Q: One aspartate sits in a loop of the target, a SpoVT-AbrB domain-containing protein, between two arginines of a 92-residue minibinder. What surrounds it?

Target: MQKLKEHVGVNGLCIPTQIMEEYGIKEGSSVTVELDRGCIKIFPKEVTPDEIENNALGYLLENVGDAVVIEKPEFCKDKWNVPVLYAEKEVGRLVFSKSGGLISDESSAPREIIERINED

Starting binder: GRVRVEVPLDDRRTVEVEALPGSPIHVVEDEDIVRVLAPSSDEESVIYRYDRRKRKLVPGRIRTSQLLVYLRFLLRRLRGERVRYRVIRVEQ

The two are predicted to dock like this:
């Protein structure tokens, strides 16, 4: 059992990202918070396919542009895979954790997607 | 069924959209790009993106349940630019 000492600030309680990642909670992920008398329990939230689509579309329009669309997210091996399409051809994939956080090192980088778009 | 609506892209080109009666066709355009978004069915929608400089029309498909989400992100991305947004309605 691991114990962490933190103090409550103006905006509440901060848990370091490194510690949260040890419990499967990555930056950008959703959590469920259960409030009982005397304790607060924080769980990774499993997201729906619709929430994954929202996250993917938001990321693409911010980092790639509006020339791409996505296909339906595919859940496999505890991860969401989202195909990225341009002119009906796959030009990349985005990978999200089951809590909805982007896994950058498993996802196509925005510049790789842009380069694939420009090859046509 | 469906109604065929022609949406102008530039002086010489249109795109034909098979619209569901009662569903809007969204047209978002800036100086160079025309985007036409419309439901094709309860489950599938089309997004046409026309680049006026390249004269290139790129079709795309998205789930109908996500069309308004896409539209919100699109308009948010284009905030601060000279953008015209209009809706074509086909009534039945």
């Amino acid at each position: 059992m691991q114990k962490l000492k933190e103090h409550v600030g103006v905006n509440g309680l901060c848990i370091p990202t490194q510690i949260m990642e040890e419990y499967g909670i990555k930056e950008g992920s959703s959590v469920t918070v259960e409030l009982d008398r005397g304790c607060i329990k924080i769980f990774p939230k499993e997201v729906t396919p619709d929430e994954i689509e929202n996250n993917a579309l938001g990321y693409l329009l911010e980092n790639v542009g509006d020339a791409v669309v996505i296909e339906k997210p595919e859940f496999c091996k505890d991860k969401w895979n989202v195909p990225v399409l341009y002119a009906e051809k796959e030009v990349g994939r985005l990978v999200f954790s089951k809590s909805g956080g982007l896994i950058s090192d498993e996802s196509s980088a925005p510049r790789e997607i842009i380069e694939r778009i420009n090859e046509d | 069924g469906r109604v065929r609506v022609e949406v102008p892209l530039d002086d010489r080109r249109t795109v034909e959209v098979e619209a569901l009666p009662g569903s809007p066709i969204h047209v978002v355009e800036d100086e160079d790009i025309v985007r036409v978004l419309a439901p094709s069915s309860d489950e599938e929608s089309v997004i046409y993106r026309y680049d006026r400089r390249k004269r290139k029309l790129v079709p795309g498909r998205i789930r109908t349940s996500q069309l308004l989400v896409y539209l919100r992100f699109l308009l948010r991305r284009l905030r601060g630019e000279r953008v015209r947004y209009r809706v074509i309605r086909v009534e039945q």

A: That is target D66, paired with binder R35 and R49. Nearby, binder Y70 and F73 cover target L57 and L61, while binder R61 and R63 meet further acidic residues. Structures and outcomes alike are computed here, with no assay behind them. Each design modifies the incumbent, the best binder so far.

Q: Is the Q66->F plus F73->L design predicted to strengthen or weaken binding?

A: Predicted to weaken it. Binder F66 touches target D50, E53, N54 and L57 but gives up the glutamine's hydrogen bond to E53. Binder L73 loses target N54 and G58. This design cannot separate the two effects.

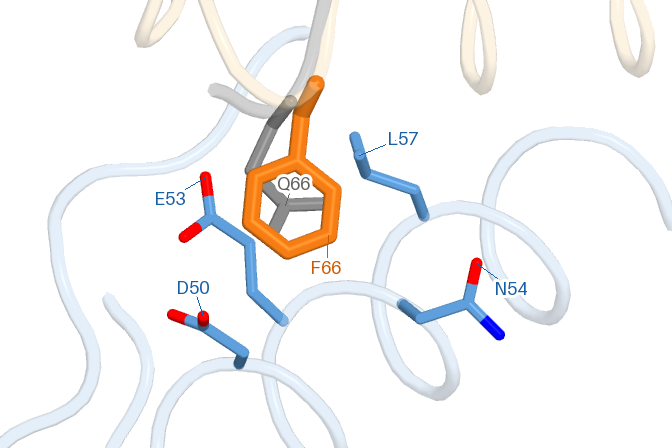
Binder Q66->F, old side chain gray and new orange, with target D50, E53, N54 and L57 in blue. Throughout, dashed lines are the polar contacts of just the one model drawn; the description keeps to bonds found in a majority of the models.

Q: How would binding shift if the binder took on R61->Y?

A: It would likely weaken sharply. Binder R61, on a strand, forms a salt bridge with target E88, which neutral tyrosine cannot reproduce. That is a plausible cause, though the variant has no reliable pose.

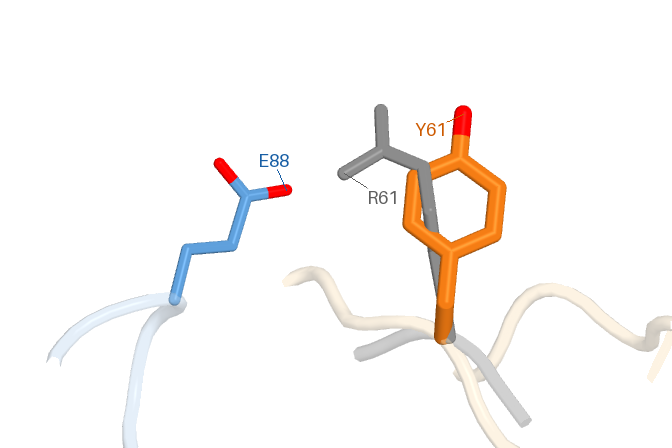
Binder R61->Y near target E88, overlaid on the incumbent's pose.

Q: Is the F73->T design a stronger binder?

A: No, it is predicted to be far weaker. From the binder's helix, F73 spans target N54, L57, G58 and L61. Small, polar threonine probably cannot cover that patch, although its placement is uncertain.

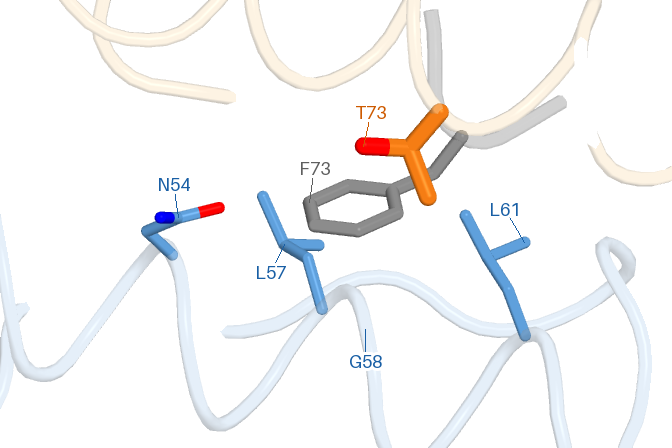
Binder F73->T with target N54, L57, G58 and L61.

Q: Does R61->D with V69->W hurt binding?

A: Yes, badly, in the prediction. Aspartate puts a like charge where the binder pairs with target E88, and tryptophan adds bulk where binder V69 rests against target N54. Either could be responsible, and no dependable pose emerges.

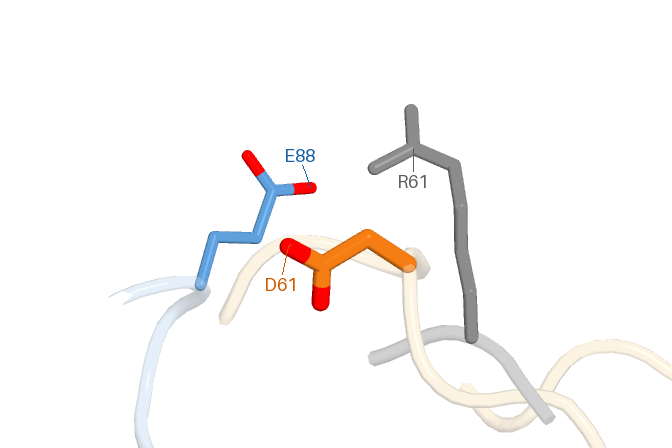
Binder R61->D near target E88, overlaid on the incumbent's pose.

Q: Does P59->N with R63->E weaken or strengthen the binder's grip?

A: It greatly weakens the modelled grip. Binder P59 only grazes target A87 and E88, whereas binder R63 forms salt bridges with target D50 and E53. Glutamate might repel both, but the pose is unresolved and neither substitution is isolated.

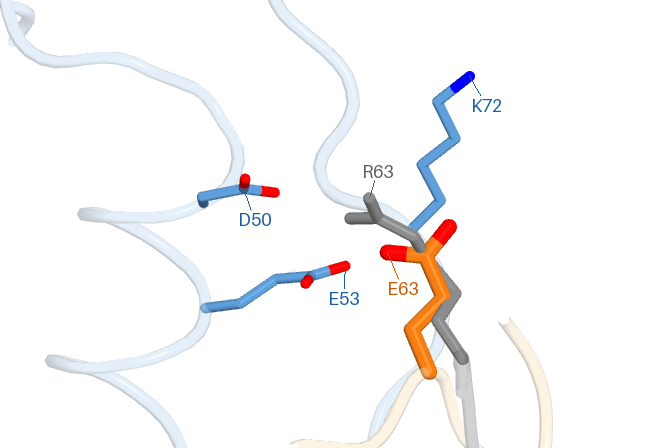
Binder R63->E near target D50, E53 and K72, overlaid on the incumbent's pose.

Q: After Q66->M, does the binder bind more or less avidly?

A: Much less avidly, by prediction. Binder Q66 hydrogen-bonds to target E53. Methionine has similar reach but no side-chain donor, suggesting that the polar contact matters. Its own contacts cannot be assigned with confidence.

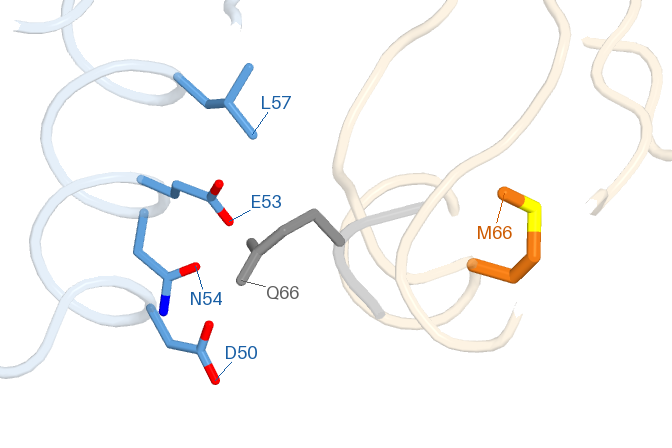
Binder Q66->M near target D50, E53, N54 and L57, overlaid on the incumbent's pose.

Q: Is I62->R predicted to strengthen or weaken binding?

A: Predicted to weaken it greatly. Binder I62 lies on a strand against target L57. A charge may be poorly tolerated beside that leucine, though there is no trustworthy pose to show it.

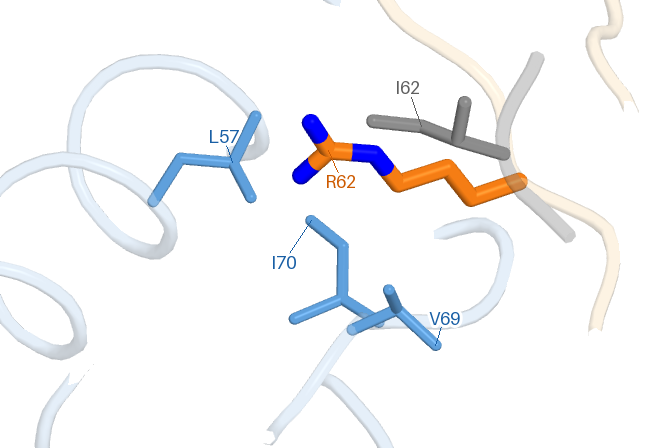
Binder I62->R near target L57, V69 and I70, overlaid on the incumbent's pose.

Q: How would binding shift with S65->K and Q92->N?

A: It would probably strengthen, the prediction says, and both carry forward in the new incumbent. Binder S65 has no steady partner, but K65 reaches from the helix to form a salt bridge with target D50. Binder position 92, in a loop, makes no lasting contact before or after. The bridge is a plausible explanation, but neither substitution appears alone.

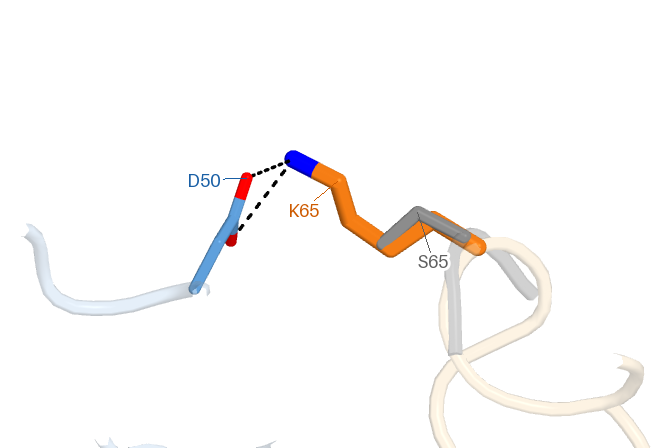
Binder S65->K with target D50.

Q: Does F73->L alone make this incumbent a stronger binder?

A: No, it is predicted to be weaker. Binder F73 now covers target L57, G58 and L61, and leucine keeps only L57. Binder R77 also loses target G65. Hydrophobic character alone seems insufficient here.

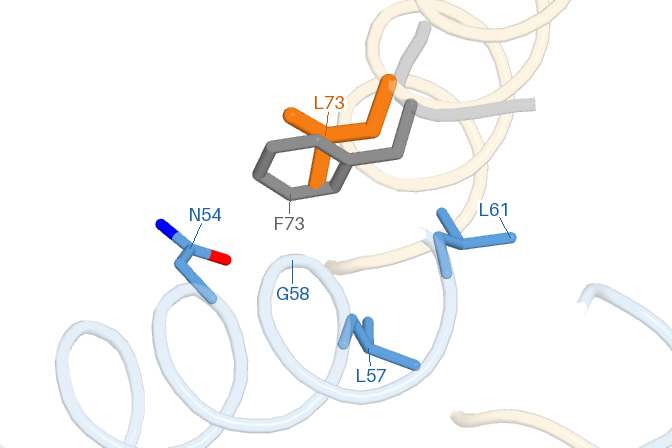
Binder F73->L with target N54, L57, G58 and L61.

Q: Does Y70->V hurt binding?

A: Yes, it hurts predicted binding. Y70, on the binder's helix, lies against target L57 and L61 and hydrogen-bonds to the backbone of target D66. Valine, short and without a hydroxyl, retains only L57. Neighboring contacts rearrange, apparently without making up the loss.

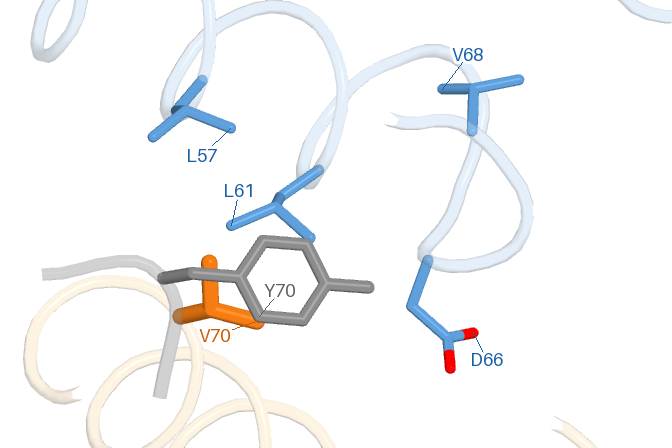
Binder Y70->V with target L57, L61, D66 and V68.

Q: Does R63->P loosen or tighten the grip?

A: It loosens the computed grip severely. Binder R63 has a salt bridge to target E53, which proline scarcely reaches. Proline also lacks a backbone NH and may distort the strand.

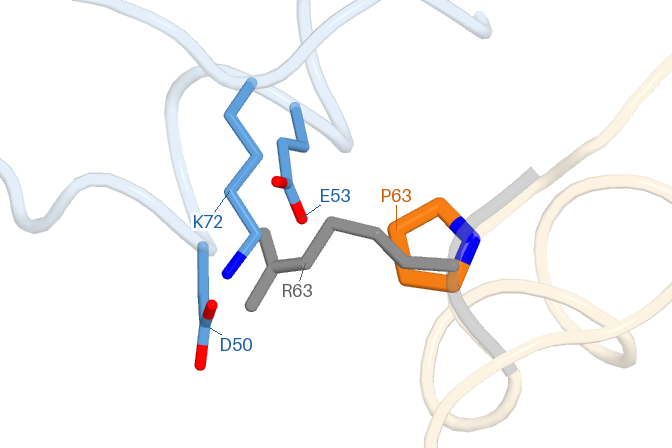
Binder R63->P with target D50, E53 and K72.

Q: After P59->L, is the target bound more or less avidly?

A: More avidly, according to the prediction, so L59 joins K65 and N92 in the incumbent. At this strand position, both proline and leucine merely brush target A87 and E88. The contacts do not explain the gain.

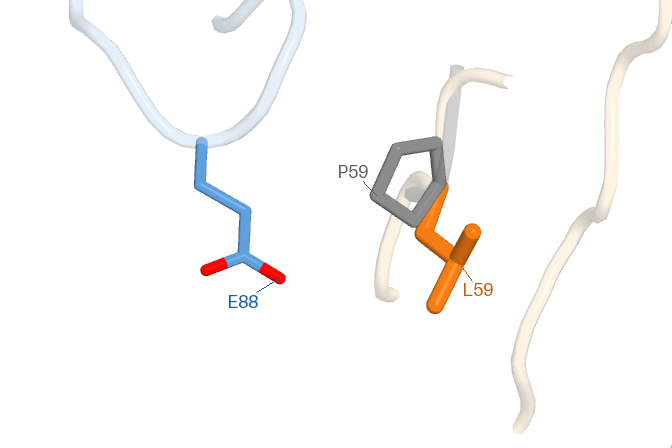
Binder P59->L with target E88.

Q: Is R35->K expected to strengthen or weaken binding?

A: Expected to weaken it greatly. Binder R35, on a strand, forms a salt bridge with target D66. Lysine still touches that residue but hydrogen-bonds to its backbone instead, and binder R77 loses target G65. Since the charge is unchanged, arginine's reach and forked tip probably matter.

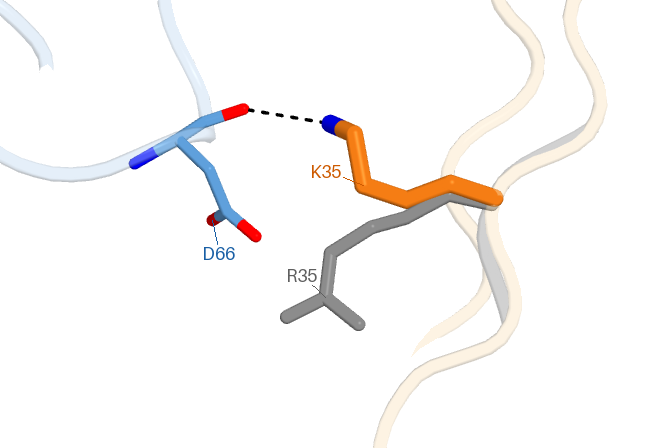
Binder R35->K with target D66.

Q: How would binding shift if the binder took on G60->E and R63->Y?

A: Predicted binding would fall steeply. Binder G60 hardly meets target V69, while E60 contacts target V69 and Y86 and hydrogen-bonds to the A87 backbone. Binder Y63 trades the salt bridges with target D50 and E53 for a hydrogen bond to E71 and contact with K72. The new contacts may not repay the lost bridges, though either substitution could contribute.

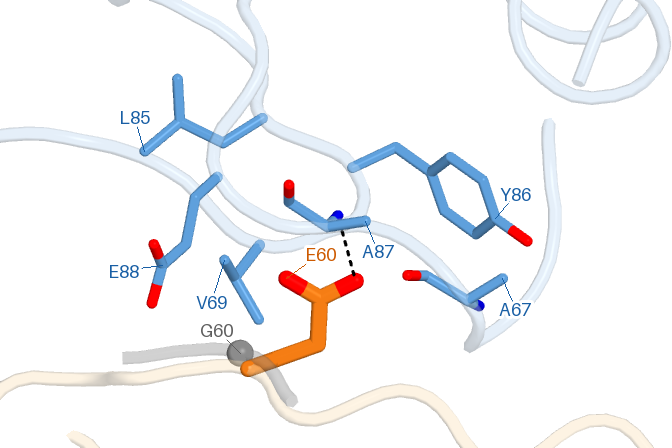
Binder G60->E with target A67, V69, L85, Y86, A87 and E88.

Q: Is the K56->R plus R63->H design a stronger binder?

A: No, it is modelled as far weaker. Binder K56 skims target Y86 and D120, and R56 settles against D120, hydrogen-bonding to its backbone. Binder H63, shorter and mostly neutral, loses target D50 and E53 and finds no steady partner. That loss fits the other designs changed at 63, but is not isolated here.

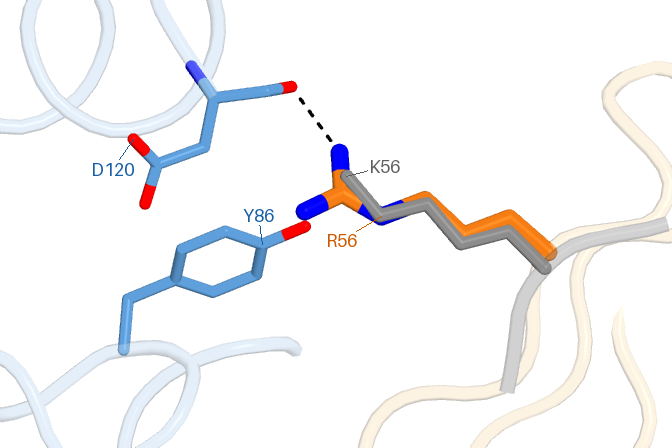
Binder K56->R with target Y86 and D120.

Q: Does F73->I hurt binding?

A: Yes, computed binding is weaker. Isoleucine touches target L57, G58 and L61 just as phenylalanine does, so its partners alone do not explain the result. Binder R77 loses target G65, as it does with leucine at 73, hinting that the ring helps seat the helix.

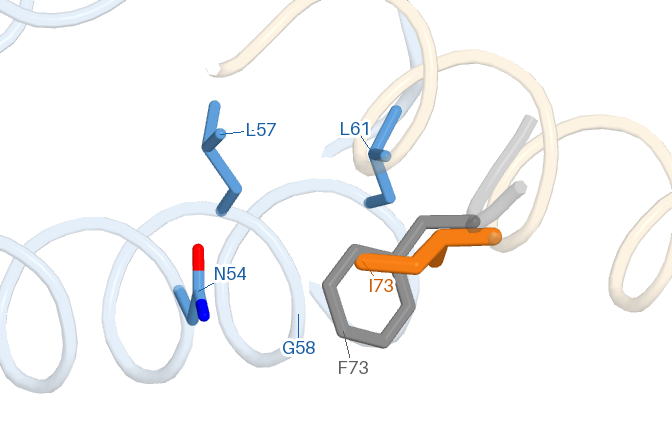
Binder F73->I with target N54, L57, G58 and L61.

Q: Which design is best overall?

A: The one carrying P59->L, S65->K and Q92->N. Its predicted binding is far better than the starting binder's, and its interface is modelled with confidence.

Final binder: GRVRVEVPLDDRRTVEVEALPGSPIHVVEDEDIVRVLAPSSDEESVIYRYDRRKRKLVLGRIRTKQLLVYLRFLLRRLRGERVRYRVIRVEN

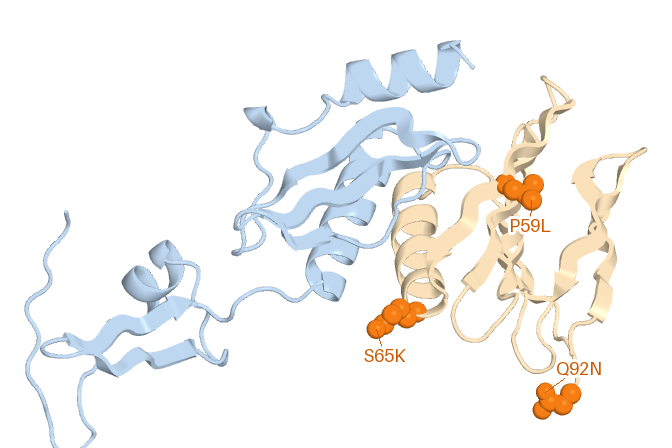
The final complex, target pale blue and binder pale orange, with side chains that differ from the start as orange spheres.

Q: What does this target want from a binder?

A: The predictions favor aromatic side chains on the target helix's hydrophobic patch, with positive charges around them. Binder F73 covers target L57, G58 and L61, while binder Y70 meets target L61 and the D66 backbone. The salt bridges run from binder R35 and R49 to target D66, from R61 to target E88, from R63 to target D50 and E53, and from K65 to target D50. R49 is never varied, so its role rests on contacts alone. The predictions also favor glutamine at binder 66, hydrogen-bonded to target E53, and leucine over proline at 59, for unclear reasons.

They argue against smaller side chains at binder 70 and 73, arginine in place of the hydrophobic I62, and giving up the arginines at 35, 61 or 63. At 35, even lysine falls well short.